# Reading a minibinder's interface with a DUF3168 protein

The target is a DUF3168 domain-containing protein, or possibly one domain of it.

Target sequence: MSIVAIESALEERLMTLASPPPIAWEDVAFEPTTGQGYLRVHHLHNTPRDFTLVGDAAERLGIFQVDVVWPAGQGKVEAKQMAEQVAALFAPVQSLDAGNHRIDLTRTPSIAGGIPDEGWYTVPVSVNWRAFPA

The site is a face of beta strands, including H42, L44, I63, Q65 and I115, bordered by loops. An 88-residue minibinder meets it mainly through helices 1 and 4.

Starting binder: HHHHRKISRKELRNIMFTGYDFFELVLGPEDFDYSYDEFVDKFEGFTADELVEAFKDFIDEFNDEFGDVIEDETAEELVKYLKYLLGL

This is the structural model for those sequences.
Amino acid sequence: MSIVAIESALEERLMTLASPPPIAWEDVAFEPTTGQGYLRVHHLHNTPRDFTLVGDAAERLGIFQVDVVWPAGQGKVEAKQMAEQVAALFAPVQSLDAGNHRIDLTRTPSIAGGIPDEGWYTVPVSVNWRAFPA
Amino acid sequence: HHHHRKISRKELRNIMFTGYDFFELVLGPEDFDYSYDEFVDKFEGFTADELVEAFKDFIDEFNDEFGDVIEDETAEELVKYLKYLLGL
Repeated sequence: MSIVAIESALEERLMTLASPPPIAWEDVAFEPTTGQGYLRVHHLHNTPRDFTLVGDAAERLGIFQVDVVWPAGQGKVEAKQMAEQVAALFAPVQSLDAGNHRIDLTRTPSIAGGIPDEGWYTVPVSVNWRAFPA
Repeated sequence: HHHHRKISRKELRNIMFTGYDFFELVLGPEDFDYSYDEFVDKFEGFTADELVEAFKDFIDEFNDEFGDVIEDETAEELVKYLKYLLGL
């Protein structure tokens, strides 16, 4: 089971945004520019031990978390519009190829309410996925 | 930066959704029988540091009840993400 292939496929899909803001990748140094919005990604996985007990191929599941981080004090519209664009990339009728795996997007991505934090306004977008050997 | 103040319910609803969503994903909606409002209710009345500890305790209780369905590394990442949203 290639976690790297799954993560890369999700990240490559995110990079298809027409005019992406800067992206803070997991475990990569990132310095926000004051006044400029950016995306921050997190991968939340669970190795499905329970599922391997049932079948011959492991199923993985997780959340690809894309946080839209926008300058505070400018209103919420631009941040929420970016969140909607991110969510639209991961509409649930799609599958992604990840090398020897297929990624199913299991439901409409969730867009949380804004979280203010010291000069920033964060709108989390959660992309639920399941992955199977292709 | 206000680590001693209690987190408001509005803040909790925005902060706790990823954890809720993850537990429902792992267990399935038939076995994870909380509405989101019921889930949020469990975490009212805490400061940020207290919320993190309550969330760790919830994960432990969840694993005790359902047979260690959340791996240690995953639990660490869920807690890390919660801390990130709290500014810790």

All structures and outcomes here are computed rather than measured, and none of these binders has been made or tested. Each step mutates the incumbent, the best design so far, and is compared with it.

## F22→T

Q: If we swap in F22→T, does the binder hold onto the target any differently?

A: Yes, it is predicted to lose hold badly. In helix 1, F22 rests against the target's L44, H45, N46 and I63. With threonine, no reliable bound arrangement emerges. A small polar side chain probably cannot cover this partly hydrophobic patch. F22 stays.

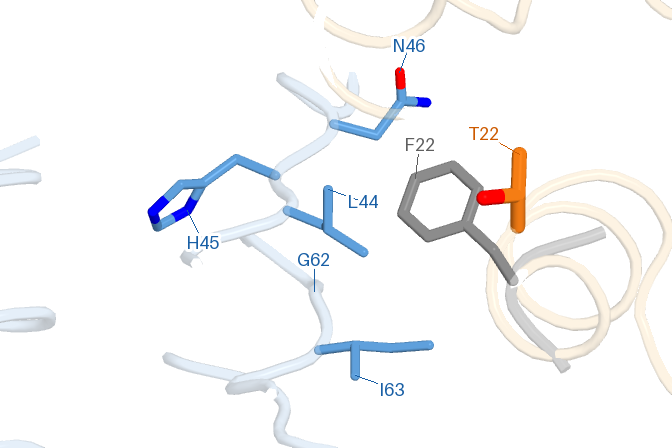
F22→T, laid onto the earlier design's pose beside L44, H45, N46 and I63, with the old side chain gray, the new one orange and target residues blue. Each close-up shows one of several predicted models, with close polar atoms joined by dashes; the text follows the consensus of the predictions, so the two can differ.

## F17→V

Q: Does F17→V make the binder–target association less stable?

A: No, the modelled association becomes far more stable. This helix 1 position trades contact with the target's S110 for A112. Binder D21 gains a hydrogen bond to S110 while giving up I63 and N128. Perhaps the smaller side chain lets the helix settle against this loop. V17 enters the incumbent.

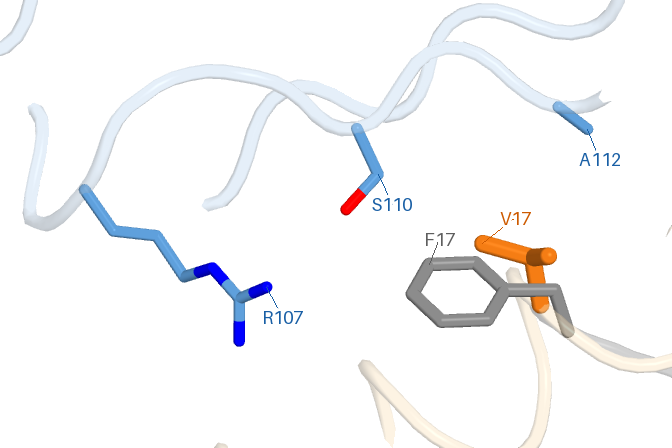
F17→V near the target's R107, S110 and A112.

## E71→D

Q: Is E71→D a gain-of-affinity substitution?

A: No, predicted affinity is essentially unchanged. The shorter acid in this binder loop still hydrogen-bonds to the target's T47, though it no longer packs against it. That packing seems to matter little. We keep E71.

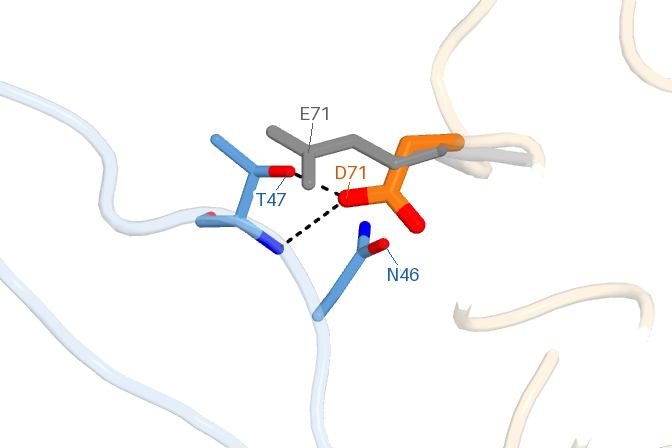
E71→D beside the target's N46 and T47.

## N14→D + V17→E

Q: Would N14→D + V17→E be a stronger or a weaker candidate for binding?

A: Much weaker, the prediction suggests. In helix 1, N14 hydrogen-bonds to the backbone of the target's G113 and G114; aspartate keeps only the G113 bond. E17 merely grazes the loop where valine sat against A112. Two charges with no opposite partner may be costly, but we cannot divide the blame. Neither is kept.

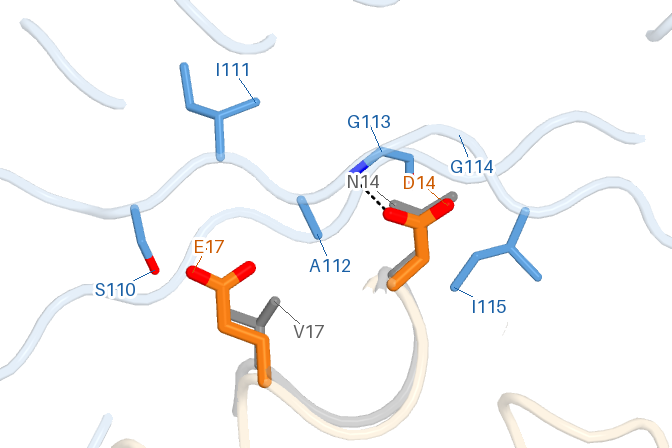
N14→D + V17→E along target residues S110 to I115.

## E24→Y + E71→N

Q: With E24→Y + E71→N, does the binder's grip change?

A: Yes, its predicted grip weakens. Helix 1's E24 forms a salt bridge with the target's R107, which tyrosine hardly reaches. N71 retains the hydrogen bond to the target's T47 but not the packing. The lost salt bridge is a plausible cause, though neither mutation is tested alone. The incumbent stands.

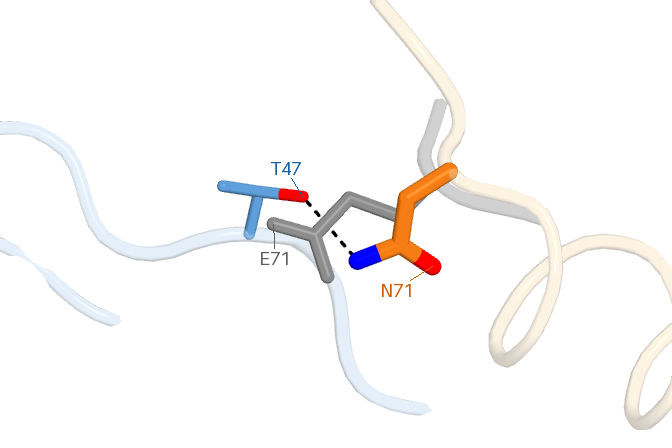
E71→N beside the target's T47.

## T18→L + D21→L

Q: Does T18→L + D21→L destabilize the association?

A: Yes, the computed association is less stable. On helix 1, L18 lies against the target's L44, I63 and Q65, but forfeits threonine's hydrogen bonds to Q65 and S126. L21 loses aspartate's salt bridge with R107 and hydrogen bond to S110. Added hydrophobic contact apparently does not repay those polar bonds, so we drop the pair.

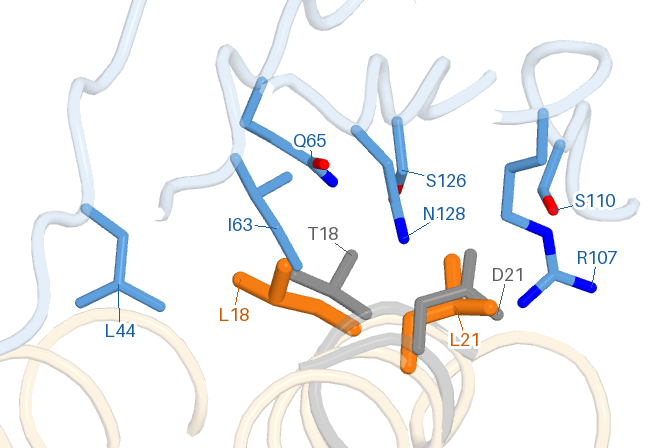
T18→L + D21→L among the target's L44, I63, Q65, R107, S110 and S126.

## E11→K + E77→K

Q: Does E11→K + E77→K bring a gain in affinity?

A: Yes, predicted affinity improves. Helix 4's E77 sits near the target's E26, acid beside acid, and lysine removes that pairing while making only slight contact. In helix 1, E11 has no lasting contact and K11 just brushes the target's I115. Relieved repulsion is a reasonable guess, but the credit belongs to the pair. Both carry forward.

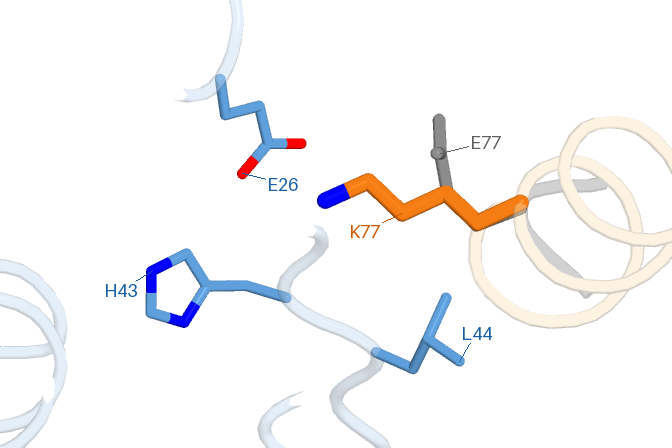
E77→K near the target's E26, H43 and L44.

## Y81→F

Q: Would Y81→F make a stronger or a weaker candidate?

A: Far weaker, by prediction. In helix 4, Y81 packs against the target's H42, Q65 and D67 and hydrogen-bonds to the last two. Phenylalanine still meets H42 and Q65 but makes neither bond. Since only a hydroxyl is removed, those bonds look important. Y81 remains.

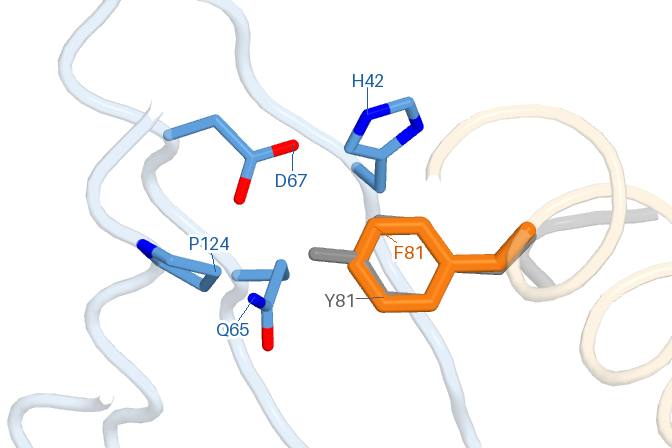
Y81→F among the target's H42, Q65, D67 and P124.

## N14→F + E71→G

Q: If we introduce N14→F + E71→G, does the binder hold on differently?

A: Yes, its predicted hold is far poorer, and its placement becomes uncertain. Phenylalanine cannot make asparagine's bonds to the target's G113 and G114, and glycine has no side chain to offer T47. Either loss could matter. We keep neither mutation.

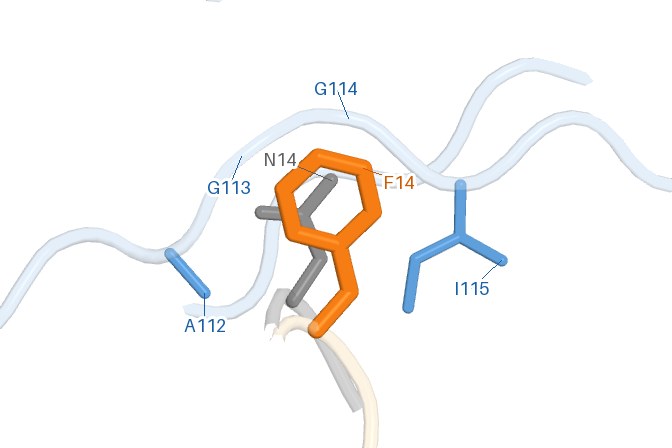
N14→F beside target residues A112 to I115.

## Y84→R

Q: Does Y84→R make the association less stable?

A: No, it is predicted to become more stable. Helix 4's Y84 packs against the target's R40 and H42. Arginine keeps only R40 and puts like charges together, so the local contacts do not explain the gain. Elsewhere, binder L27 and V69 now meet the target's R49 and binder D31 forms a salt bridge with it, although some contacts with N46 and T47 fade. A shift in seating may be responsible. R84 joins the incumbent.

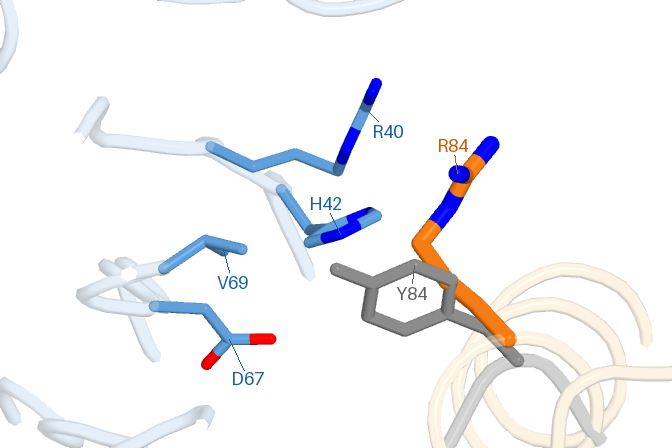
Y84→R near the target's R40, H42 and D67.

## L25→A

Q: Is L25→A a gain-of-affinity mutation?

A: No, computed affinity stays about level. Helix 1 loses leucine's packing against the target's L61 and G62, while the backbone at A25 hydrogen-bonds to the target's R130. The large side chain seems dispensable, but with no gain, L25 stays.

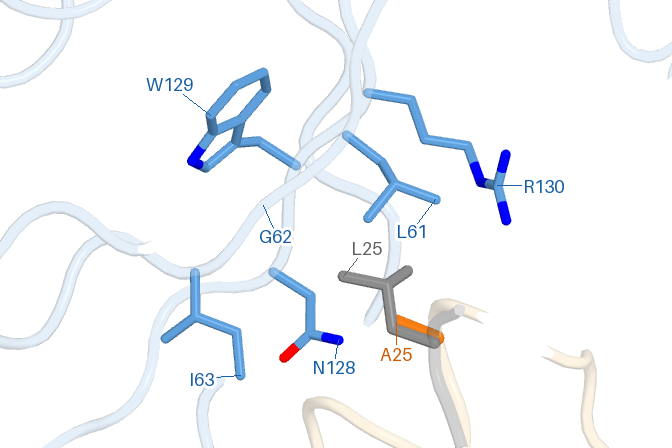
L25→A near the target's L61, G62 and R130.

## L85→F

Q: Is the L85→F variant a stronger or a weaker candidate?

A: Much weaker, the model suggests. In helix 4, phenylalanine keeps leucine's contact with the target's I115 and adds T122. Yet binder L27, D31 and V69 all lose the target's R49. The larger ring may tilt the binder away from that distant loop. We retain L85.

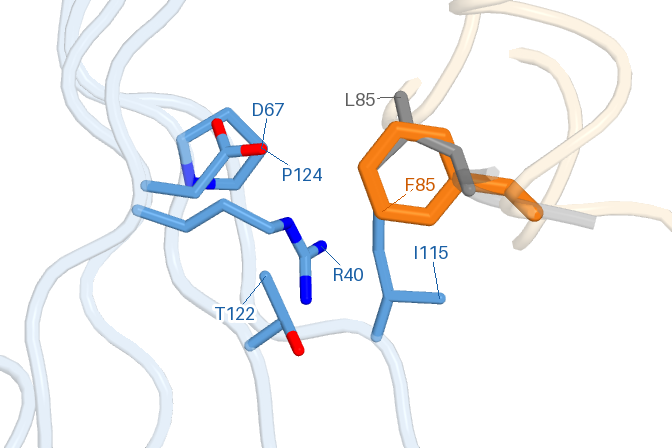
L85→F near the target's I115, T122 and P124.

## L78→D

Q: If we swap in L78→D, does the binder's hold change?

A: Yes, the predicted hold drops sharply, with no dependable docked position. Helix 4's L78 lies against the target's L44. Aspartate is both shorter and charged, probably a poor partner for leucine. The incumbent is unchanged.

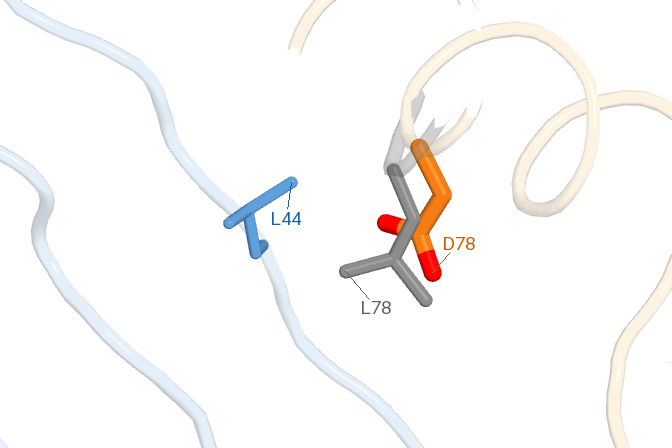
L78→D, laid onto the earlier design's pose beside the target's L44.

## I15→M

Q: Does I15→M loosen the association?

A: No, modelled stability is about the same. Both side chains reach from helix 1 to the target's I115, so this position appears to accept either hydrophobic shape. I15 stays.

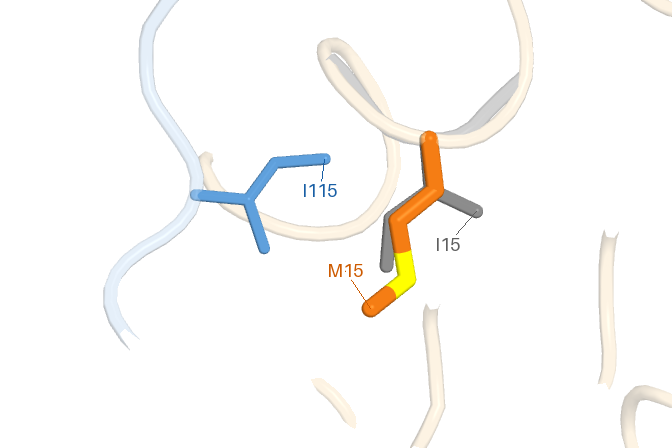
I15→M beside the target's I115.

## L78→A

Q: Does L78→A raise affinity?

A: No, it greatly reduces predicted affinity. Alanine still touches the target's L44, but with much less surface, and binder I15 loses the target's I115. Together with aspartate's result, this suggests that position 78 needs hydrophobic bulk, perhaps also to support the binder's own fold. We keep leucine.

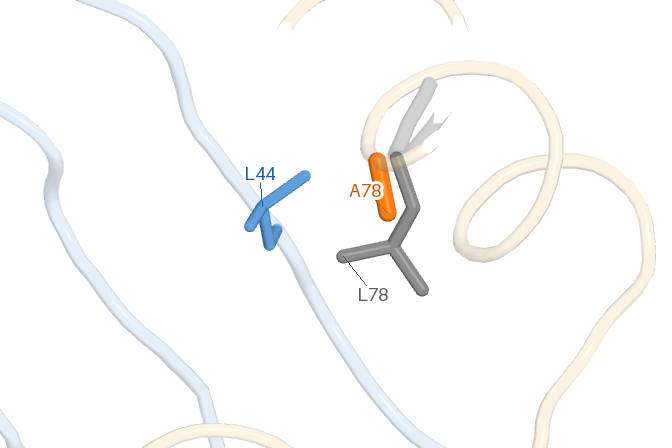
L78→A beside the target's L44.

## N14→F + T18→R

Q: Would N14→F + T18→R be a stronger or a weaker candidate?

A: Far weaker, as modelled, with no convincing bound structure. The incumbent's small polar side chains bond to the target's G113, G114, Q65 and S126, and both replacements are bulky enough that crowding is plausible. Every mutation at 14 comes with another, so its own share remains uncertain. Neither is adopted.

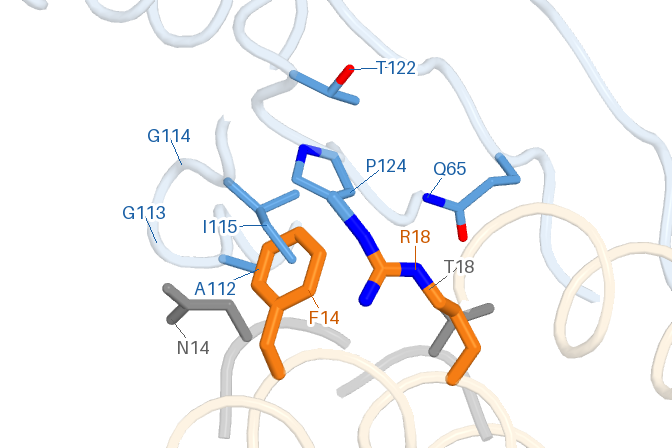
N14→F + T18→R near the target's Q65, G113, G114 and I115.

## The resulting design

The overall best carries E11→K + F17→V + E77→K + Y84→R and is predicted to bind far better than the start. In its confidently modelled interface, K77 forms a salt bridge with the target's E26.

Final binder: HHHHRKISRKKLRNIMVTGYDFFELVLGPEDFDYSYDEFVDKFEGFTADELVEAFKDFIDEFNDEFGDVIEDETAEKLVKYLKRLLGL

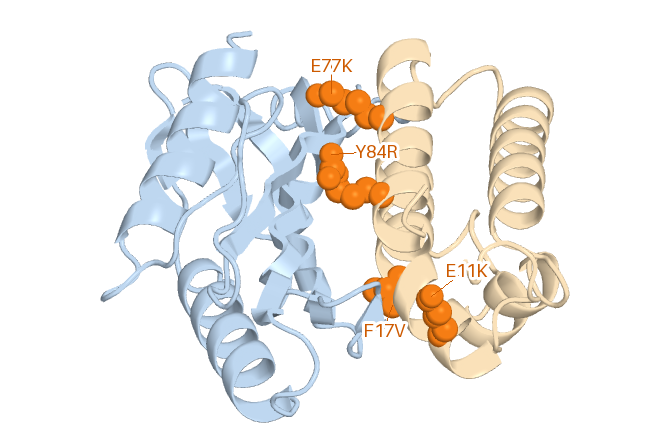
The whole final complex, with the target pale blue, the binder pale orange and side chains that differ from the start as orange spheres.

## What this target wants

The predictions favor large hydrophobic side chains over the target's L44, supplied by binder F22 and L78, and a tyrosine at 81 whose hydroxyl reaches the target's Q65 and D67. They prefer moderate size in two places: valine over phenylalanine at 17, against the target's A112, and leucine over phenylalanine at 85, against its I115.

On evidence from paired mutations, they also favor small polar residues at binder 14 and 18, acids at 21 and 24 facing the target's R107, and lysines at 11 and 77. Arginine beats tyrosine at 84, possibly indirectly. Binder positions 15, 25 and 71 tolerate methionine, alanine and aspartate, respectively.

The models argue against shrinking the hydrophobic anchors, putting a charge against the target's L44, or trading paired polar groups for bulk.